Interviewer: The target is a MucBP domain-containing protein from Limosilactobacillus fermentum: MIVSASTGGAKNLQQFEIMSFDFNQAATVNVKYVDTKGNQIAQGEVTYPNGANVNGTYTTGQLEIPNYKFVRMDDGTATGAKSLPATGTLTKAGDNGTVIYVYT

The starting nanobody, numbered sequentially along its chain, is: QVQLQESGGGLVQAGGSLRLSCAKSGRTSGIRATGWFRQAPGKEREFVAAIMRSGGTTNYADSVKGRFTILRDKGMNTAYLQMNSLEPEDTAVYYCAAGPILAFVDDLYQFWGQGTQVTVSS

Co-folded model of the target and the binder:
């Protein structure tokens, strides 16, 4: 499908202005709460104080999980992946990675 | 302090539907999640679905995604599990559980119903 911005100089100028003025690219992270074997034990939420967009901020928090004790952010030994920091900046459109809390 | 009572189980033919209910009574402060688990004969009890009180966040086991839907009433006093396209492998005792967080493991839920049998015949 041709979404038509391909014709005429005036149309290209209008499209340029809209893109430069309104462009907010969506961006997200995931959060996981796992045991030391990488099995998910609980579900938490990611918070976006300035909206879930490129250059925005994401935050996550440690959960108080009964009968489990927080050990570390994953260094790769629980899930195979190194955790993002608990809070940070959304640096690219789409999926920016996963924050991983490990419990025992 | 909180009591859970399941209802809606029974015998159904493969391909059919059932709707389970979980009524919560007593003091429900501090309960932020309701979950459904099931246990087939000879198997460990397994996670089926859960829903948060606020925001309506849900999660489902892969084996039931697209077939089961967890719902709640506005007051979170009753949760429902709508089970569609039932298969013989769904035969199990279904348990309602409640606790402070949405969890995938049964030992993180503090309150449990007695269970309701679901039998799916071929």
């Amino acid at each position: 499908m041709i979404v038509s911005a391909s014709t005429g100089g005036a149309k290209n100028l209008q499209q340029f202005e809209i893109m430069s003025f309104d462009f907010n690219q969506a961006a997200t992270v995931n959060v996981k709460y796992v045991d030391t074997k990488g099995n998910q034990i609980a579900q938490g939420e990611v918070t976006y104080p300035n909206g879930a967009n490129v250059n925005g901020t994401y935050t996550t928090g440690q959960l108080e999980i009964p009968n489990y004790k927080f050990v570390r952010m994953d260094d790769g030994t629980a899930t195979g992946a190194k955790s993002l920091p608990a809070t940070g900046t959304l640096t690219k459109a789409g999926d920016n990675g996963t924050v991983i809390y490990v419990y025992t | 302090q909180v009591q859970l009572q399941e209802s809606g189980g029974g015998l159904v033919q493969a391909g059919g539907s059932l709707r389970l209910s979980c009524a919560k009574s007593g003091r429900t402060s501090g309960i932020r999640a309701t979950g459904w688990f099931r246990q087939a004969p000879g198997k460990e009890r397994e996670f089926v679905a859960a829903i948060m009180r606020s925001g309506g966040t849900t999660n489902y086991a892969d084996s039931v995604k697209g077939r089961f839907t967890i719902l709640r009433d506005k007051g979170m006093n009753t949760a429902y599990l709508q089970m569609n396209s039932l298969e013989p492998e769904d035969t199990a005792v279904y348990y309602c559980a409640a606790g402070p967080i949405l969890a995938f493991v049964d030992d993180l839920y503090q309150f449990w119903g007695q269970g309701t049998q679901v039998t799916v015949s071929s």

Designer: All structures and binding effects here are computed, and only experiments could confirm them.

Interviewer: The first trial is A103S, in the binder's CDR3, where Ala103 grazes the target's Ile41 and Ala42. Is it worth pursuing for binding?

Designer: No, it is predicted to bind worse, and its placement becomes uncertain. A hydroxyl may be unwelcome beside those nonpolar side chains. The starting sequence remains the working design.

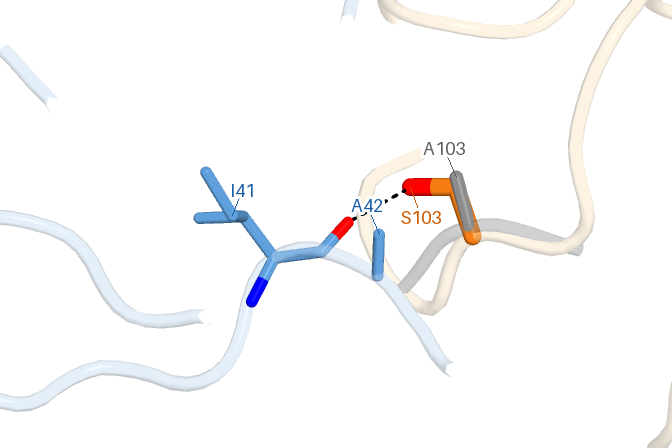
A103S beside Ile41 and Ala42, with the old side chain gray, the new one orange and target residues blue. Here and below, any dashes link polar atoms that lie close in one sampled model; the discussion ignores those that don't recur across predictions.

Interviewer: Asp107, also in CDR3, lightly touches the target's Asn67 and Tyr68. Could D107H give a tighter hold?

Designer: Yes, the modelled hold is tighter. His107 hydrogen-bonds to Tyr68 and rests against it, probably because its ring offers both polar atoms and a flat face. The change is kept.

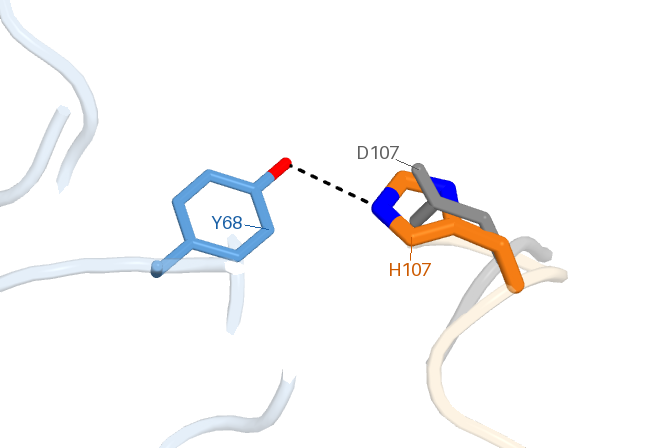
D107H beside the target's Tyr68.

Interviewer: Take H107L+L108F. His107 has those tyrosine contacts, and Leu108 lies against the target's Ile65, Pro66 and Tyr68. Would this mature affinity?

Designer: No, predicted affinity erodes sharply, with no reliable binding arrangement. Leucine cannot make histidine's side-chain hydrogen bond, and phenylalanine may crowd the patch, but either could be responsible. Both are dropped.

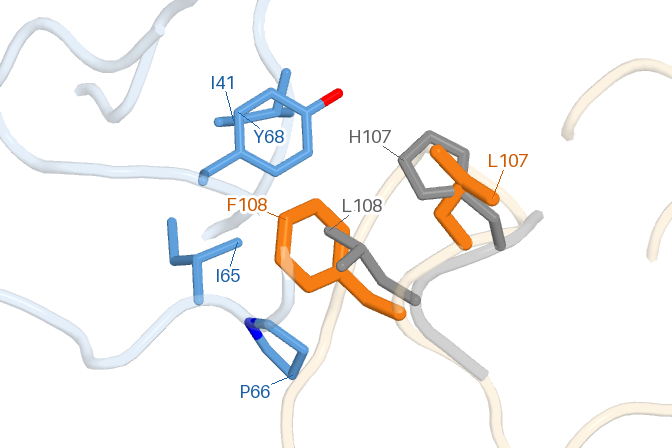
H107L+L108F laid onto the earlier pose, near the target's Ile65, Pro66 and Tyr68.

Interviewer: In CDR2, Asn59 hydrogen-bonds to the target's Gln43. Suppose N59E were introduced. What would happen to binding?

Designer: It is predicted to improve. Glu59 keeps a hydrogen bond and also packs against Gln43, plausibly thanks to its longer reach. It joins His107 in the working design.

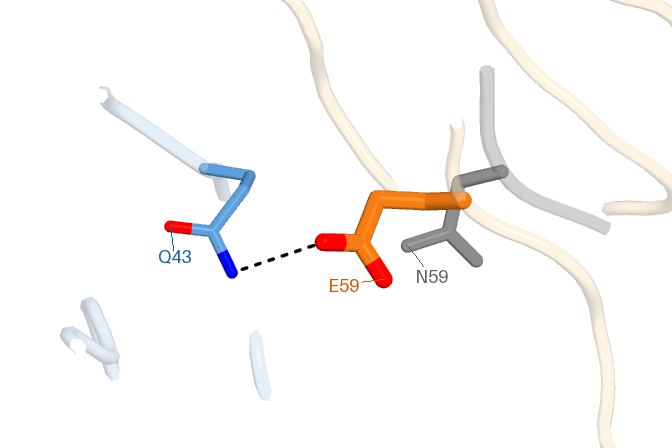
N59E beside the target's Gln43.

Interviewer: In CDR3, Phe104 covers the target's Gln40 through Gln43 and shares a backbone hydrogen bond with Ile41. Leu108 sits on the Ile65 patch. Is F104H+L108N worth pursuing?

Designer: No, computed binding is far worse, and the complex is poorly defined. Two hydrophobic contacts turn polar together, which probably costs packing, though I can't divide the blame. Neither stays.

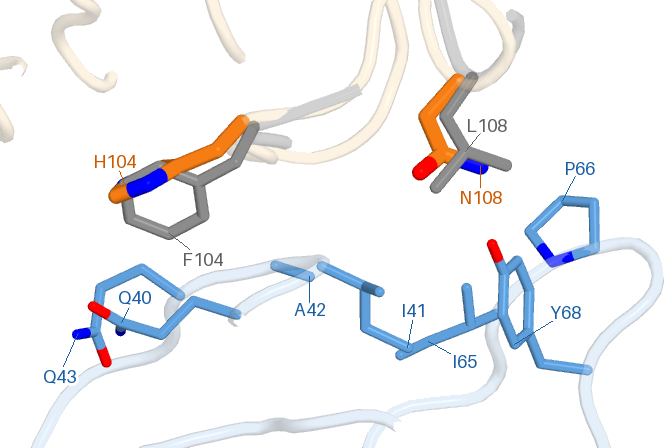
F104H+L108N laid onto the earlier pose, near the target's Gln40 through Gln43, Ile65, Pro66 and Tyr68.

Interviewer: Could F104W, on that same Gln40 to Gln43 stretch, tighten the hold?

Designer: No, the predicted hold is much looser, with no dependable docking. Tryptophan is aromatic too, so the site seems to need phenylalanine's particular size and shape. Phe104 stays.

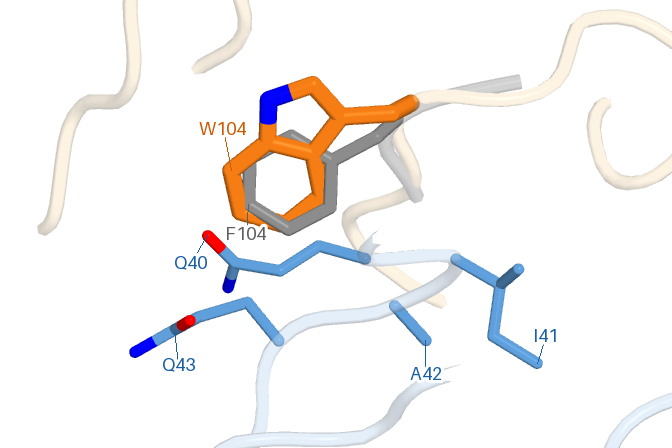
F104W beside the target's Gln40 through Gln43.

Interviewer: Would L108Y, replacing the leucine against the target's Ile65, Pro66 and Tyr68, be an affinity-maturing change?

Designer: No, modelled affinity falls steeply, and the binder finds no clear position. A rigid ring with a hydroxyl probably fits this patch less well than a compact, branched chain. We keep leucine.

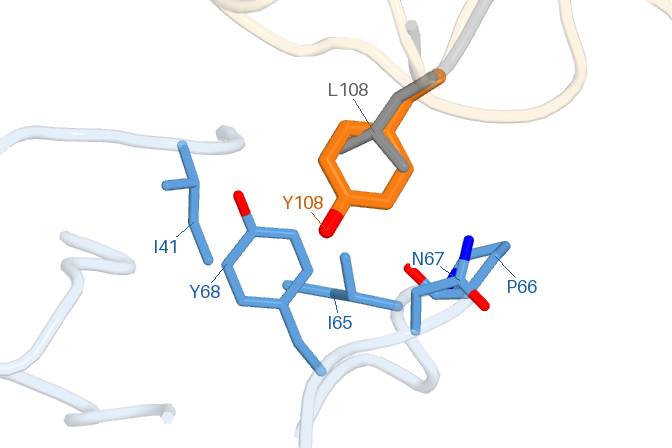
L108Y laid onto the earlier pose, near the target's Ile65 through Tyr68.

Interviewer: Suppose F104R replaced the ring lying along the target's Gln40 to Gln43. What happens?

Designer: Binding is expected to weaken greatly, and the geometry is unresolved. Arginine is flexible and charged, likely a poor substitute beside Ile41 and Ala42. It is discarded.

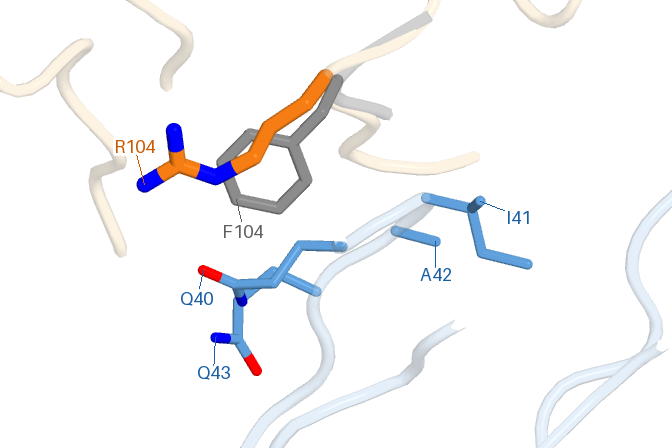
F104R laid onto the earlier pose, beside the target's Gln40 through Gln43.

Interviewer: Glu59 bonds to and packs against the target's Gln43, while CDR3's Leu102 meets that residue backbone to backbone. Is E59N+L102N worth pursuing?

Designer: No, it is predicted to bind far worse. Asn59 touches Gln43 but loses the hydrogen bond, while Asn102 keeps the backbone bond and adds packing. Giving up the earlier gain at 59 may contribute, but the contacts don't explain so large a drop. Both are rejected.

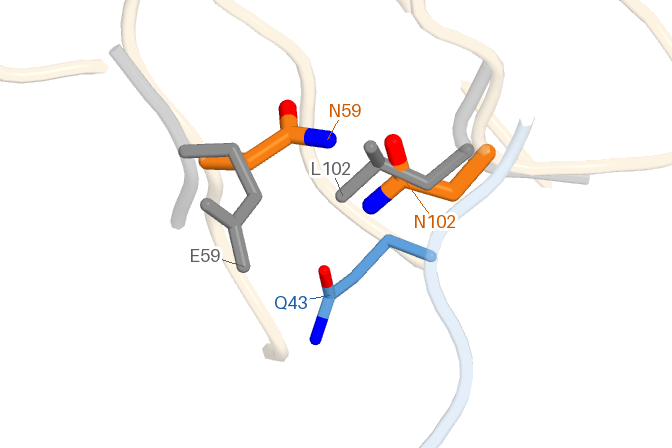
E59N+L102N around the target's Gln43.

Interviewer: Could E59D+L108R tighten the hold? These residues currently meet the target's Gln43 and its Ile65 patch, respectively.

Designer: No, the computed hold is far looser, and no trustworthy complex emerges. Aspartate shortens the reach, and arginine brings charge to a largely nonpolar surface. Either might hurt, and neither is adopted.

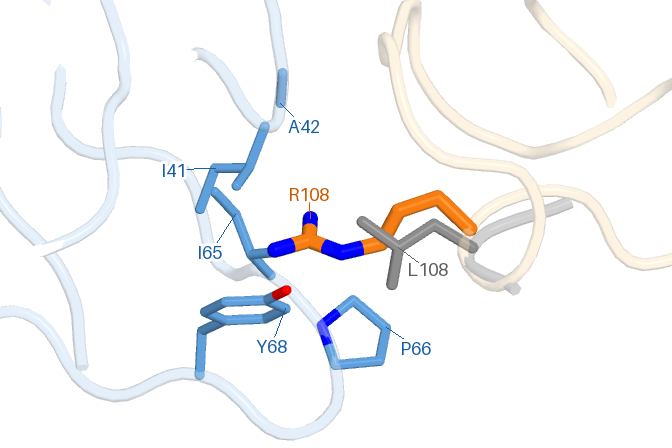
L108R laid onto the earlier pose, near the target's Ile65, Pro66 and Tyr68.

Interviewer: Would F104D mature affinity, at the position covering the target's Gln40 to Gln43?

Designer: No, predicted affinity erodes badly, leaving the placement in doubt. A short acid probably cannot replace the ring's broad contact, and it is costly to shield from water. Phe104 remains.

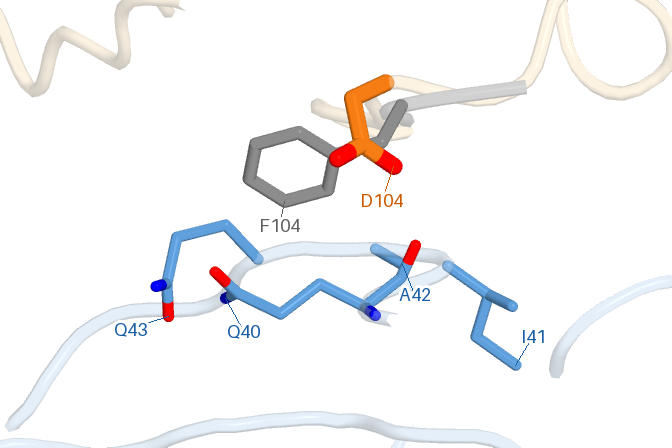
F104D laid onto the earlier pose, beside the target's Gln40 through Gln43.

Interviewer: Suppose L108P were introduced where leucine meets the target's Ile65, Pro66 and Tyr68. What then?

Designer: Modelled binding weakens severely, without a settled orientation. Proline is nonpolar, but it reaches less far and constrains the backbone, so it may distort CDR3. Leu108 stays.

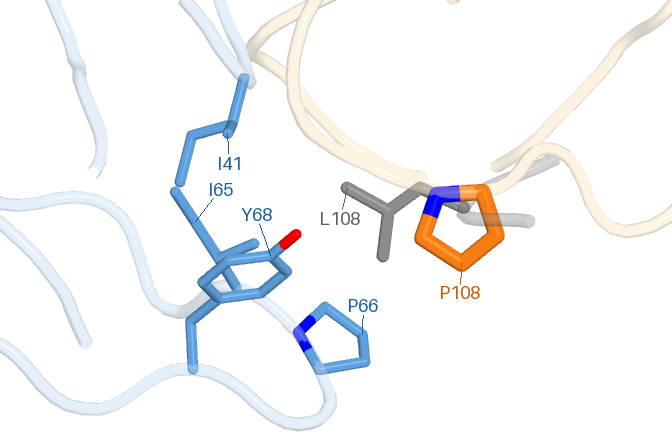
L108P laid onto the earlier pose, near the target's Ile65, Pro66 and Tyr68.

Interviewer: CDR2's Met52 brushes the target's Glu45, and Phe104 spans Gln40 to Gln43. Is M52R+F104M worth pursuing?

Designer: No, predicted binding is far worse, with no credible arrangement to inspect. Arginine could in principle pair with Glu45, but nothing here shows that. Losing the ring is a plausible cause given the other changes at 104, though it isn't isolated. Both are dropped.

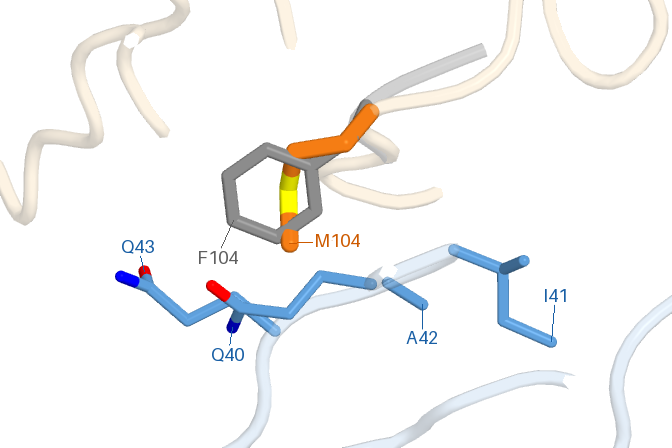
F104M beside the target's Gln40 through Gln43.

Interviewer: Could A103I, where alanine just reaches the target's Ile41 and Ala42, give a tighter hold?

Designer: No, the expected hold is much looser, and the docking is uncertain. Polar serine and hydrophobic isoleucine both lose to alanine, which suggests limited room, with the larger residue costing more. Alanine stays.

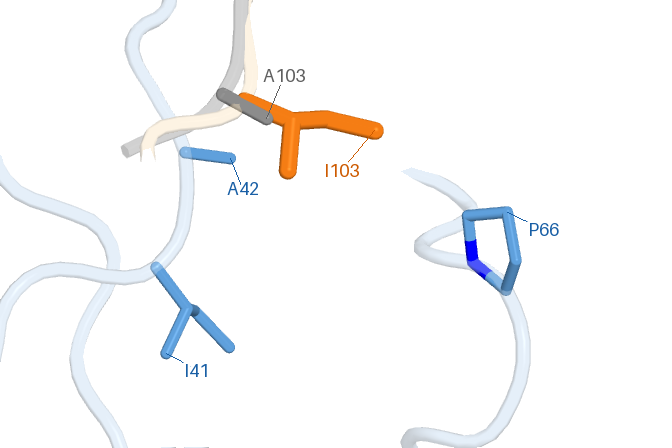
A103I near the target's Ile41, Ala42 and Pro66.

Interviewer: CDR2's Gly56 skims the target's Glu45, and CDR3's Asp106 has no lasting target contact. Would G56H+D106E mature affinity?

Designer: Yes, computed affinity improves. Neither new residue gains a firm contact, but the binder's Met52 now packs against Glu45 and its Ser54 hydrogen-bonds to it. CDR2 may have settled differently, though I can't credit either change alone. Both enter the working design.

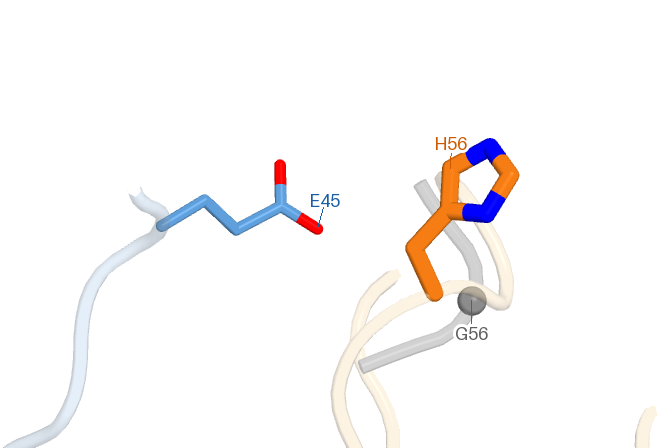
G56H beside the target's Glu45.

Interviewer: Leu102 makes a backbone hydrogen bond with the target's Gln43. Suppose L102P were introduced?

Designer: Binding is predicted to weaken drastically, with no well-defined complex. Proline lacks a backbone amide hydrogen and restricts the loop's shape, and either feature could disrupt that pairing. We retain leucine.

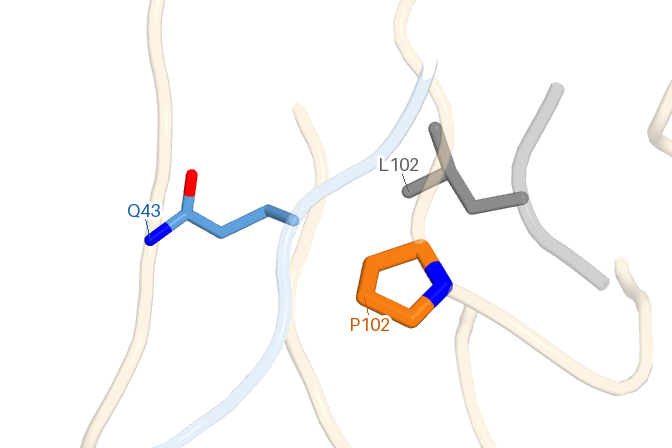
L102P beside the target's Gln43.

Interviewer: Gly30 in CDR1 makes no steady target contact, while Ile101 in CDR3 rests on the target's Ile65. Is G30S+I101L worth pursuing?

Designer: Yes, it is predicted to bind better. Leu101 touches Leu63 as well as Ile65, perhaps because it branches farther from the backbone. Ser30 still has no steady contact, but an indirect contribution is possible. Both carry forward.

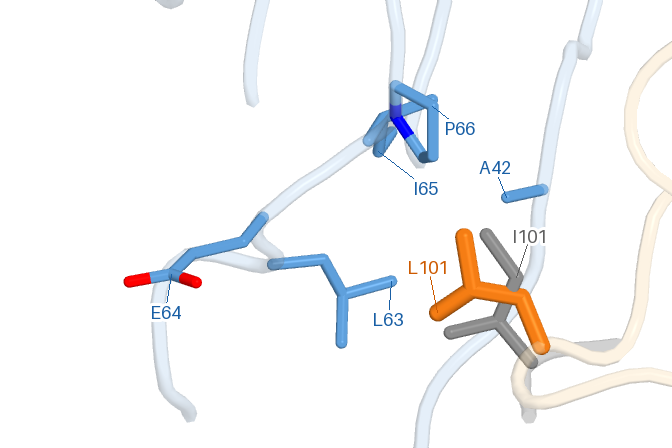
I101L near the target's Leu63 and Ile65.

Interviewer: Ser54 in CDR2 hydrogen-bonds to the target's Glu45. Could S54K tighten the hold?

Designer: No, the modelled hold stays similar. Lysine only grazes Glu45, despite their opposite charges. Met52 loses its packing on the target's Gly44 and Glu45, and Leu101 loses Leu63, while the binder's Val105 gains contact with Ile41. That may partly compensate, but the working design keeps serine.

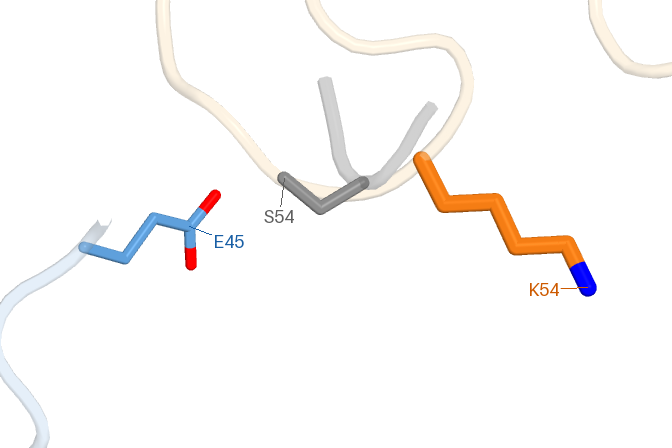
S54K beside the target's Glu45.

Interviewer: Would S54R+E59N mature affinity? Ser54 bonds to the target's Glu45, and Glu59 bonds to and packs against Gln43.

Designer: No, predicted affinity erodes sharply. Arg54 finds no stable partner, and Asn59 keeps a hydrogen bond but loses its packing. The same Met52 and Leu101 contacts disappear as with lysine, while Leu102 gains packing on Gln43 and His107 on Tyr68. Since lysine was tolerated, the reversal at 59 is a suspect, but arginine could matter too. Neither is kept.

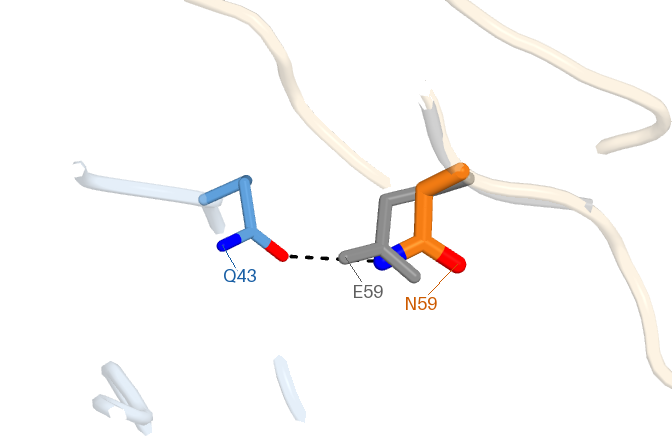
E59N beside the target's Gln43.

Interviewer: Which design comes out best overall?

Designer: The one carrying G30S+G56H+N59E+I101L+D106E+D107H. It is predicted to bind far better than the start, with a confidently modelled interface. Its sequence is: QVQLQESGGGLVQAGGSLRLSCAKSGRTSSIRATGWFRQAPGKEREFVAAIMRSGHTTEYADSVKGRFTILRDKGMNTAYLQMNSLEPEDTAVYYCAAGPLLAFVEHLYQFWGQGTQVTVSS

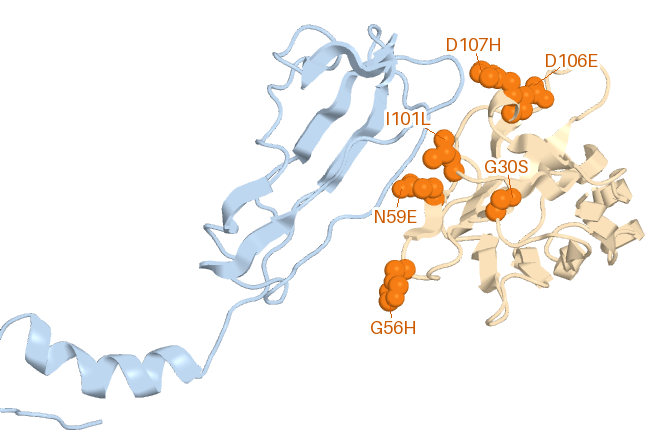
The final complex, with the target pale blue, the binder pale orange and side chains that differ from the start as orange spheres.

Interviewer: What does this target want from a binder?

Designer: The predictions favor a closely fitted, hydrophobic CDR3 against two target loop segments. Phe104 covers Gln40 to Gln43, with backbone hydrogen bonds from binder positions 104 and 102 to Ile41 and Gln43, and a small alanine between them. Leu101 meets the target's Leu63 and Ile65, while Leu108 meets Ile65, Pro66 and Tyr68. Histidine is preferred over aspartate at 107, although its tyrosine contact is not a steady feature of the final model.

In CDR2, they favor the long, hydrogen-bonding Glu59 opposite the target's Gln43. Around the target's Glu45, Met52 supplies packing, and the hydroxyls of Ser54 and Thr57 supply hydrogen bonds, though Ser54 appears replaceable.

They argue against extra bulk at 103, proline at 102 or 108, and positive charge added merely because Glu45 is nearby. Above all, they favor leaving Phe104 and Leu108 in place, since every variant altering either fares far worse, even when the replacement is also hydrophobic.